# Variants of a minibinder against a Janibacter chagasin domain

The surface covered by this binder was made of β-strands, a short helix and the loops around them. It belonged to a proteinase inhibitor I42 chagasin domain-containing protein from Janibacter. The binder was a 93-residue minibinder, and each trial made one or more mutations in the running best, the highest-ranked design up to that point. Every structure and outcome described here was predicted by computer, and none was measured.

Target sequence: MTLRTNVVVGVLALTLSACSSVRLGGQDPTDELPSPSEAMQQAGLELPAGATDVTITSSDLPDREHAWALAFTAPRVEAEAVCEPMGGAGRQSFVPKMHQELLGDVEAGPETRGCSASTGNGGLWGRFVLIEPGDPATVHVSLQQLTR

Starting binder sequence: EIEFRVEDPEDKETVKKIFEKNPELEKDIVEDAKENYGDDPEEIKKARGEDFNRFEYGDKTIYNYVEGDNIYFELEKDGEKYTLIAPIEEILQ

Modelled complex:
């Protein structure tokens, strides 16, 4: 169930929903919301080529220029590689508070892996990746650009 | 302004010079910690020392994590590591 997220714009529905699903709600998500790949690239990350079931949602959080929650499924090796620009994947049994607020019901535990790395020089991005056990793996990404 | 305790007294002068050369760094690592942990000390103490957050600032990498009543900031620069310590309540309240 969508909590408080505006219109969800899925890359997978580009051709089918371009006319009907994005015209409601008084917002302009397709004009201003980047694709999942573009969102990740703005935060210095890459969406895996083998990603499937890709979703992105935008939230209106205070003191944020952007707050994007992404989810996708990818082969395990590609899922873990998402963390390479952030120092590599490791044990991730804690979801930082800023990212938990955006990711909602996503839970970390003793078997989840991921990475958390913010950048301050040249723009402040909070970046968090949580990778569920299994292969293929479900990956959750929280990307937040803070207002300075 | 937070007064960090430098774990190794021999590193005090080096850490001071790093902050002087990077005047926004001290503020930014404190703000990053606040964003990651929030402002409830009792919830923050539940974090484990193995869970840490990475903060990248130019050629420096800072890890922060909680242990006991303190937040630790491990600053890495040029292959050297410096550990800074502050009480949770001074940083996050």
């Amino acid at each position: 169930m969508t909590l408080r997220t505006n219109v969800v714009v899925g890359v997978l529905a580009l051709t089918l929903s371009a006319c009907s699903s994005v015209r409601l709600g008084g917002q302009d998500p397709t004009d201003e919301l980047p694709s999942p790949s573009e969102a990740m690239q703005q935060a210095g990350l890459e969406l895996p080529a083998g990603a499937t079931d890709v979703t992105i949602t935008s939230s209106d959080l205070p003191d944020r220029e952007h707050a994007w929650a992404l989810a996708f499924t990818a082969p395990r090796v590609e899922a873990e590689a998402v963390c390479e620009p952030m120092g590599g994947a490791g044990r991730q049994s804690f979801v930082p508070k800023m990212h938990q607020e955006l990711l909602g019901d996503v839970e970390a535990g003793p078997e989840t892996r991921g990475c958390s790395a913010s950048t301050g020089n040249g723009g402040l991005w909070g970046r968090f990746v949580l990778i569920e056990p299994g292969d293929p793996a479900t990956v959750h990404v929280s990307l937040q650009q803070l207002t300075r | 302004e937070i007064e960090f305790r430098v774990e190794d007294p021999e590193d005090k002068e080096t850490v001071k010079k790093i902050f002087e050369k990077n005047p926004e760094l001290e503020k930014d690592i404190v703000e990053d910690a606040k964003e990651n942990y929030g402002d409830d000390p009792e919830e923050i103490k539940k974090a484990r020392g193995e869970d840490f957050n990475r903060f990248e600032y130019g050629d420096k990498t800072i890890y922060n994590y909680v242990e006991g009543d303190n937040i630790y900031f491990e600053l890495e620069k040029d292959g050297e590591k410096y550990t800074l310590i502050a009480p949770i309540e001074e940083i996050l309240q």

## Helix 2 and strand 1 of the binder

Trial 1 made E35->P/N36->D/G38->N, at the end of the binder's helix 2 and in the loop after it. The starting design could not be placed reliably on the target, so the old residues had no known partners. The predicted effect on affinity was detrimental, and the start remained the running best. The variant could not be placed either, which left no contacts to explain the result. Proline lacks a backbone NH and may have disturbed the helix, but it was not tested alone.

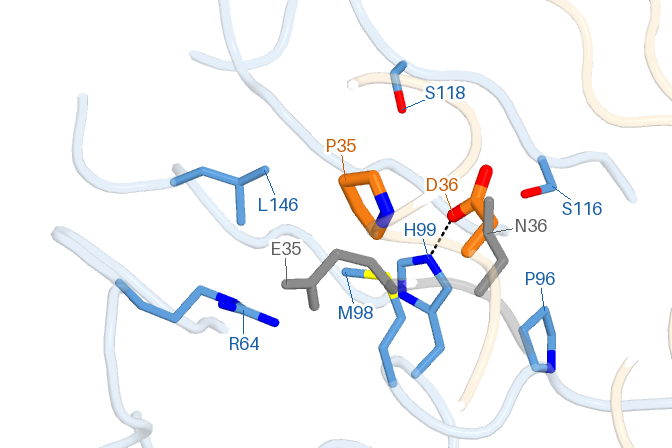
E35->P and N36->D near target P96, M98 and L146, with old side chains in gray, new ones in orange and target residues in blue. Only one of the repeated predictions is pictured each time, with dashes for its possible hydrogen bonds; the text follows the consensus of the predictions, so the two can differ.

Trial 2 combined D32->Y/N36->V/Y57->Q, the first two in helix 2 and the third in strand 1, again at positions with no assignable contacts. When these mutations were introduced, the modelled complex was about as tight as before, and they were not kept. The binder still had no dependable position on the target, so I could not tell whether the mutations were individually neutral or had cancelled out.

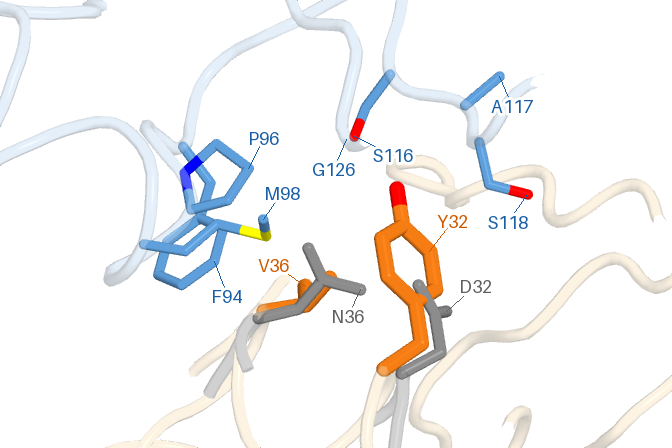
D32->Y and N36->V, shown with target F94, P96, M98 and S118.

Trial 3 put leucine into both helix 2 and strand 1 with E35->L/F55->L, replacing a glutamate and a phenylalanine whose partners were likewise unknown. Carrying the pair, the binder was predicted to bind better, and it became the running best. It now had a well-defined pose. Binder L35 lay against target M98 and L146 and made a main-chain hydrogen bond with M98, while binder L55 rested on target S118 and T119. Leucine was a plausible match for the nonpolar methionine and leucine opposite position 35, though this trial could not divide the credit.

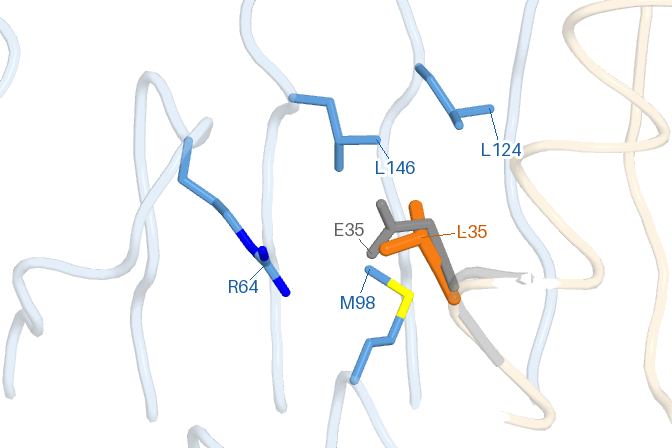
E35->L beside target R64, M98, L124 and L146.

Trial 4 made the single reversion L35->E, removing the leucine that touched target M98 and L146. The variant seemed, in the prediction, to bind less strongly than the running best, so L35 stayed. The pose became uncertain again, which showed that F55->L alone was not enough to settle it. In this background the binder probably depended on a nonpolar contact at position 35 to hold its place.

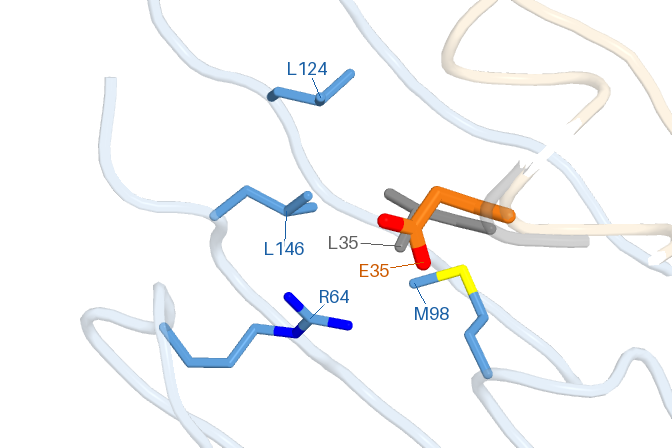
L35->E with target R64, M98, L124 and L146.

Trial 5 tried L35->F/K46->N, changing the same leucine on target M98 and L146 along with a helix 3 lysine that had no lasting contact. Essentially no effect on affinity was expected, and the running best stood. Binder F35 kept the hydrogen bond and packing of the leucine and also reached target H99, G126 and Q144, while binder N46 found no partner. There appeared to be room for a ring, but touching more of the target brought no evident gain.

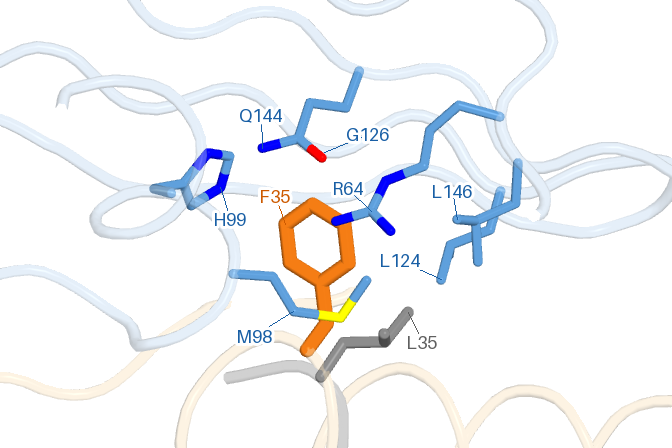
L35->F among target M98, H99, G126, Q144 and L146.

Trial 6 made D28->V/F52->I/L55->G. Binder D28, in helix 2, had only grazed target N121, and the loop residue F52 had only grazed target S116, whereas L55 sat on target S118 and T119. With these mutations in place, the computed complex was weaker, and they were dropped. The variant had no reliable pose. Glycine removes the side chain and tends to destabilize a strand, so I suspected position 55, but the other two mutations may have contributed.

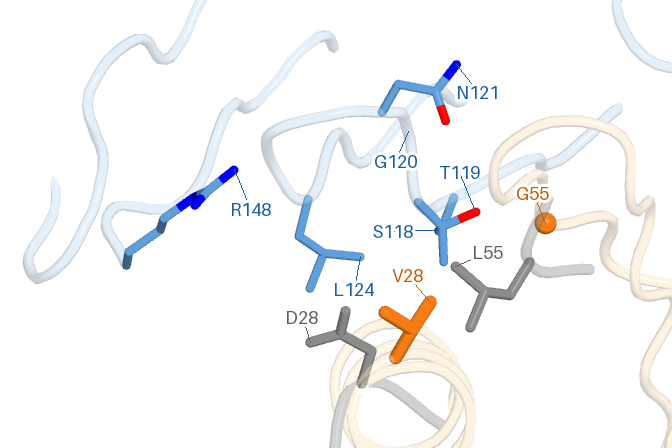
D28->V and L55->G, with target S118, T119, N121, L124 and R148.

## Helix 3 and the adjoining loop

Trial 7 tested E50->L in the loop between the binder's helix 3 and strand 1, where the glutamate just brushed target R91. With leucine there, the binder was predicted to bind much like the running best, and the mutation was not taken up. The leucine brushed the same arginine. In this pose the position was probably too peripheral for its charge to matter.

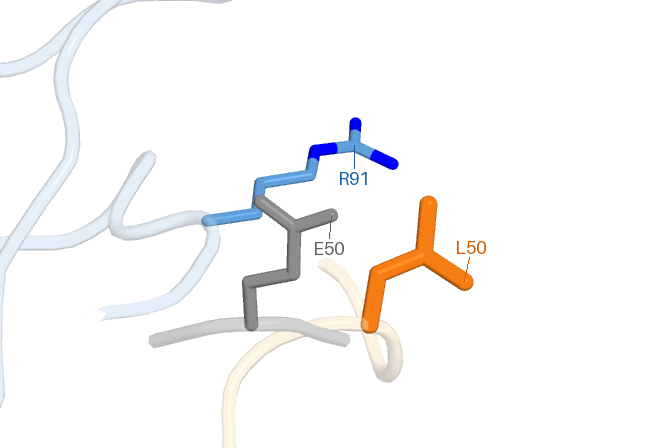
E50->L near target R91, with the old binder laid onto the new pose.

Trial 8 made A47->L in helix 3, where the alanine touched target F94. This variant appeared in the prediction to bind far more strongly than the running best, and it took over. Binder L47 lay against the same phenylalanine, while binder L35 lost its contact with target L146. As the only mutation, A47->L earned the credit. The larger side chain may have covered the aromatic ring more fully, although it gained no new partner and the contacts alone did not explain so large an effect.

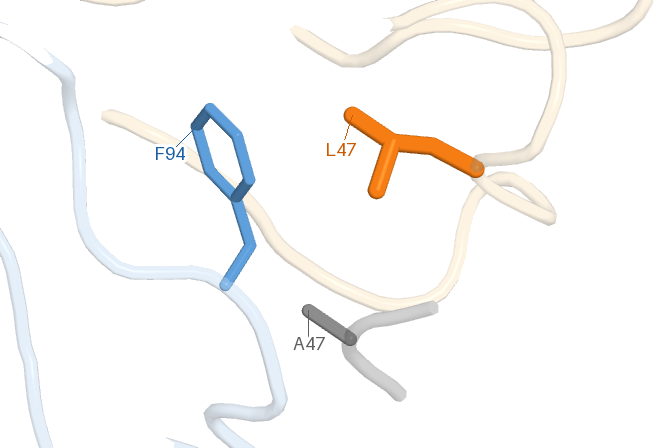
A47->L against target F94, with the old binder superimposed on the new pose.

## The strand pairing and the end of helix 2

Trial 9 introduced three aromatic residues, N36->W/L55->F/E56->Y. Binder N36 had rested on target P96, with a main-chain hydrogen bond to target K97, and L55 had touched target S118. Binder E56 had paired through its backbone with target S118 and G120, lain against T119 and formed a salt bridge with R127. The computed effect on affinity was strongly detrimental, and nothing was kept.

Binder W36 added contacts with target F94, S116 and F128, and F55 spread onto target T119, G120 and L124. Binder Y56 kept the backbone pairing but lost the salt bridge. Nearby, binder R54 lost its packing on target M86 and its main-chain bond to target S116. The extra bulk may have strained the strand pairing, at the same time as a useful charge was removed.

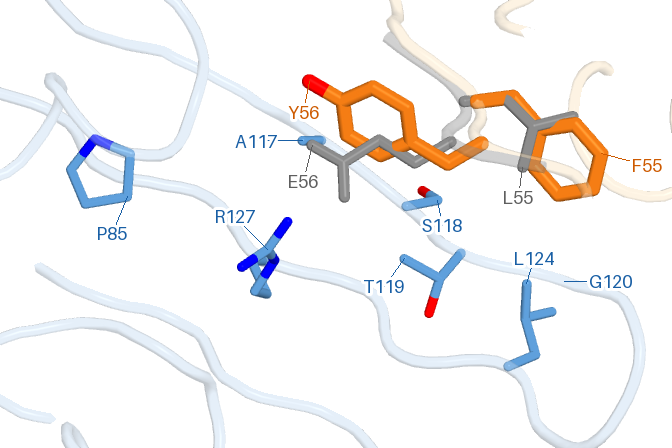
L55->F and E56->Y along target A117 to G120, with L124 and R127.

Trial 10 made Y37->F/R54->L/L55->I. Binder Y37, in helix 2, had touched target F94, and L55 had touched target S118. Binder R54 had lain on target M86 and A117, hydrogen-bonded to the M86 backbone and paired with target S116 and S118. Once the mutations were introduced, the modelled complex was weaker, so the running best was unchanged. F37 kept the aromatic contact, and L54 kept the packing and pairing, but the hydrogen bond to target M86 was gone and I55 scarcely reached target S118. Either loss could have accounted for the decline.

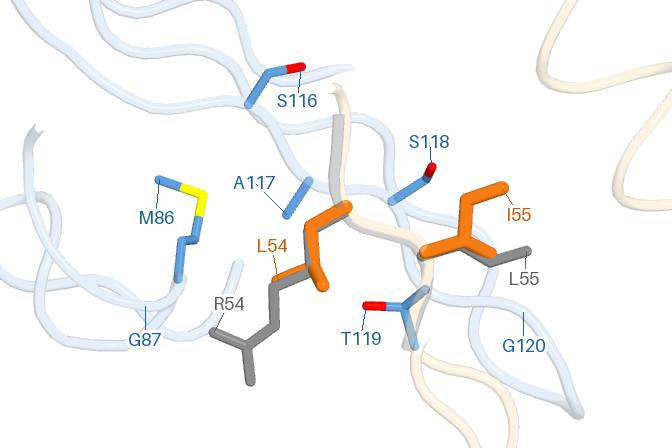
R54->L and L55->I beside target M86, S116, A117 and S118.

Trial 11 tested L35->Y, where the leucine now touched only target M98 and shared a main-chain hydrogen bond with it. Carrying tyrosine, the binder was expected to bind worse than the running best, and leucine was retained. Y35 preserved those interactions and added target L124 and L146, so lost contacts were not the explanation. Phenylalanine had been tolerated in an earlier background, which suggested a cost for placing the hydroxyl among nonpolar side chains.

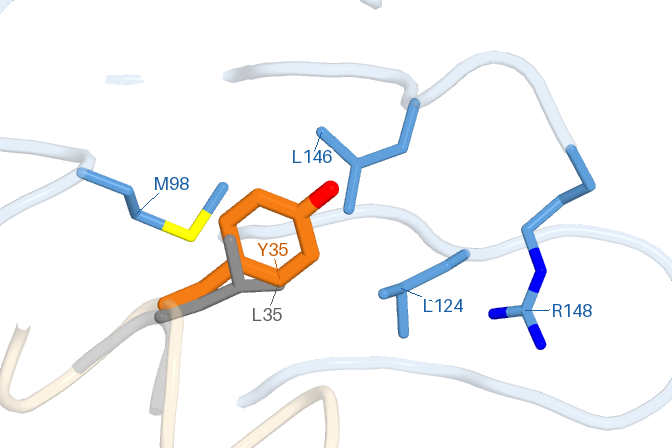
L35->Y with target M98, L124, L146 and R148.

Trial 12 combined L35->E/D51->Y/F52->N. Binder L35 had sat on target M98. In the loop, D51 had lain along target Q92, S93 and F94, hydrogen-bonding to both the side chain and the backbone of S93, while F52 skimmed target Q92 and S116. By prediction, the variant seemed to bind far less strongly than the running best, and it was discarded.

Binder E35 kept target M98, reached L146 and formed a salt bridge with R64. Binder Y51 left target S93, packing instead on F94 and P96 and hydrogen-bonding to S116, and binder N52 had no consistent partner. Binder Y37 and E50 also lost their packing on target F94 and R91, respectively, and R54 lost its main-chain bond to target S116. I inferred that a disturbance in the loop had spread to the strand, though no single mutation could be blamed.

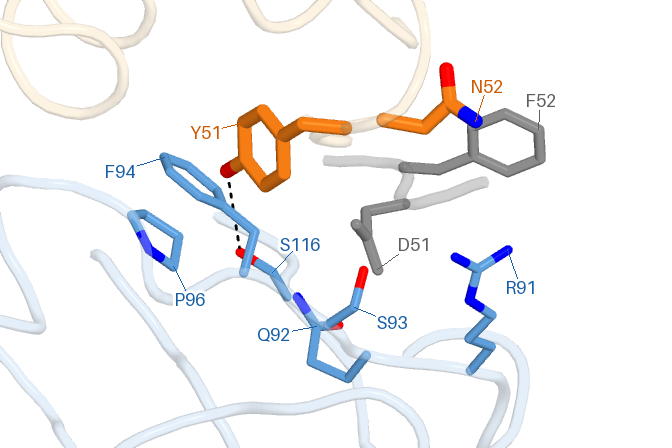
D51->Y and F52->N, with target Q92, S93, F94, P96 and S116.

Trial 13 made N36->G, removing the side chain of the residue that leaned on target P96 and bonded through its backbone to target K97. The effect on predicted affinity was severely detrimental, and N36 stayed. Glycine kept the hydrogen bond but lost the proline contact, and a regained contact between binder L35 and target L146 did not compensate. The asparagine probably mattered for its packing, and glycine may also have loosened the end of the helix.

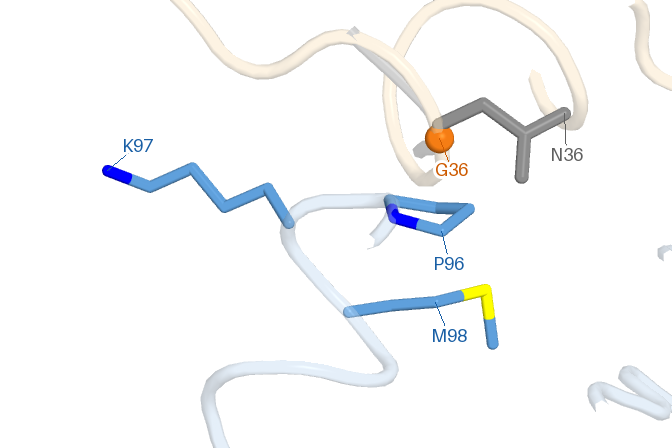
N36->G next to target P96, K97 and M98.

## The binder's loop and the face of helix 2

Trial 14 made E26->L/E50->L/D51->R. Binder E26, in helix 2, had no regular partner. E50 by now lay against target R91 in a salt bridge, and D51 ran along target Q92 to F94, hydrogen-bonded to S93. When the three were introduced, the computed complex was tighter, and this variant became the running best.

The pose shifted. Neither L26 nor R51 held a stable contact, and L50 only grazed target F94. However, binder E31 now met target L124 and L146, and L35 regained target L146, while Y37 left target F94. The new side chains' own contacts did not explain the gain, which may have come from reseating helix 2 on the target's leucines.

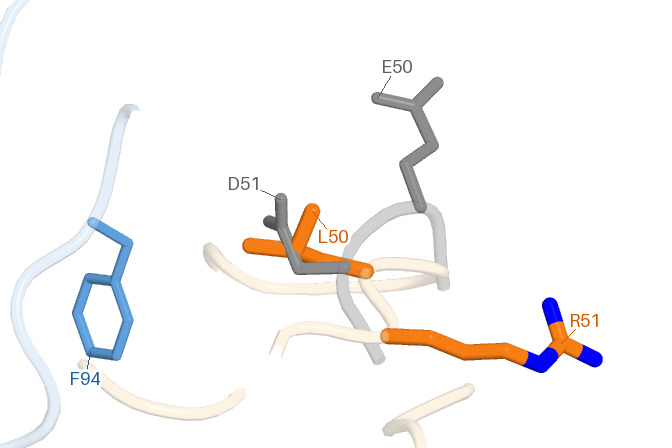
E50->L and D51->R near target F94, with the old binder overlaid on the new pose.

Trial 15 made E31->L/L35->E/L47->T. Binder E31 had been lying on target L124 and L146, L35 on target M98 and L146, and L47 on target F94. Carrying these mutations, the binder was predicted to bind better than the running best, and all three were kept.

L31 met the same target leucines with a nonpolar side chain, and T47 stayed on target F94. E35 preserved the packing and main-chain bond at its position and added a salt bridge with target R64. Elsewhere, binder D28 gained contact with target L124, and binder K27 no longer sat close to the like charge of target R148. Glutamate at 35 had lost in trial 4 and been part of a losing set in trial 12, so its value probably depended on context. Perhaps L31 now supplied the nonpolar anchor and left position 35 free to pair with the arginine, but the mutations were not separated.

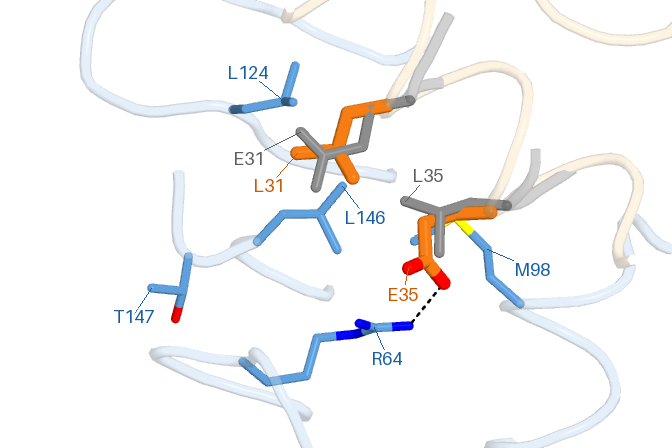
E31->L and L35->E facing target R64, M98, L124 and L146.

## The interface as a whole

The design from trial 15 was the best overall, with a confidently modelled interface and far better predicted binding than the start. It differed from the start by E26->L/E31->L/A47->T/E50->L/D51->R/F55->L.

Final binder sequence: EIEFRVEDPEDKETVKKIFEKNPELLKDIVLDAKENYGDDPEEIKKTRGLRFNRLEYGDKTIYNYVEGDNIYFELEKDGEKYTLIAPIEEILQ

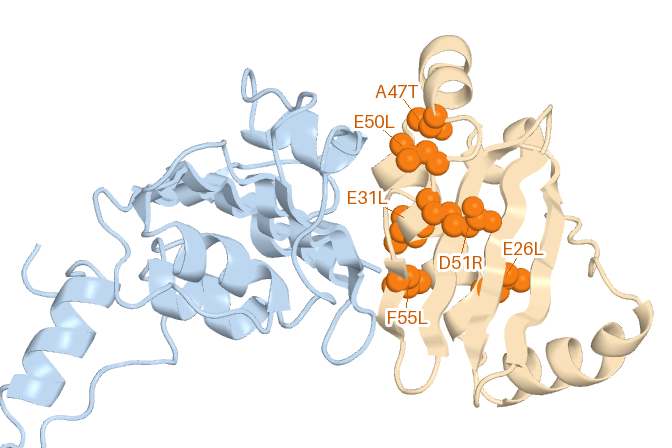
The whole final complex, with the target in pale blue, the binder in pale orange and the side chains that differ from the start as orange spheres.

The predictions favored a binder strand paired backbone to backbone with target S116, S118 and G120. Along it, the best design had arginine at 54 to bond to the backbone of target M86, leucine at 55 to cover target S118 and T119, and glutamate at 56 to meet target R127. The polar side chains of binder D32 and N53 added hydrogen bonds to the target's serines.

On helix 2, they favored a leucine facing the patch formed by target M98, L124 and L146, either at 35 or at 31 with E35 paired to target R64. Asparagine at 36 belonged against target P96, and aspartate at 28 complemented target R148. Target F94 was best served by more than an alanine at 47. Leucine there gave the clearest single gain, and threonine sufficed in the best design, alongside binder L50 and F52.

The predictions disfavored glycine at 36, tyrosine at 35, and glutamate at 35 in the designs that lacked L31. With less certainty, because the mutations came in groups, they also argued against proline in helix 2, crowding 36, 55 and 56 with aromatics, stripping the side chain from 55, and giving up the charged residues at 54 and 56.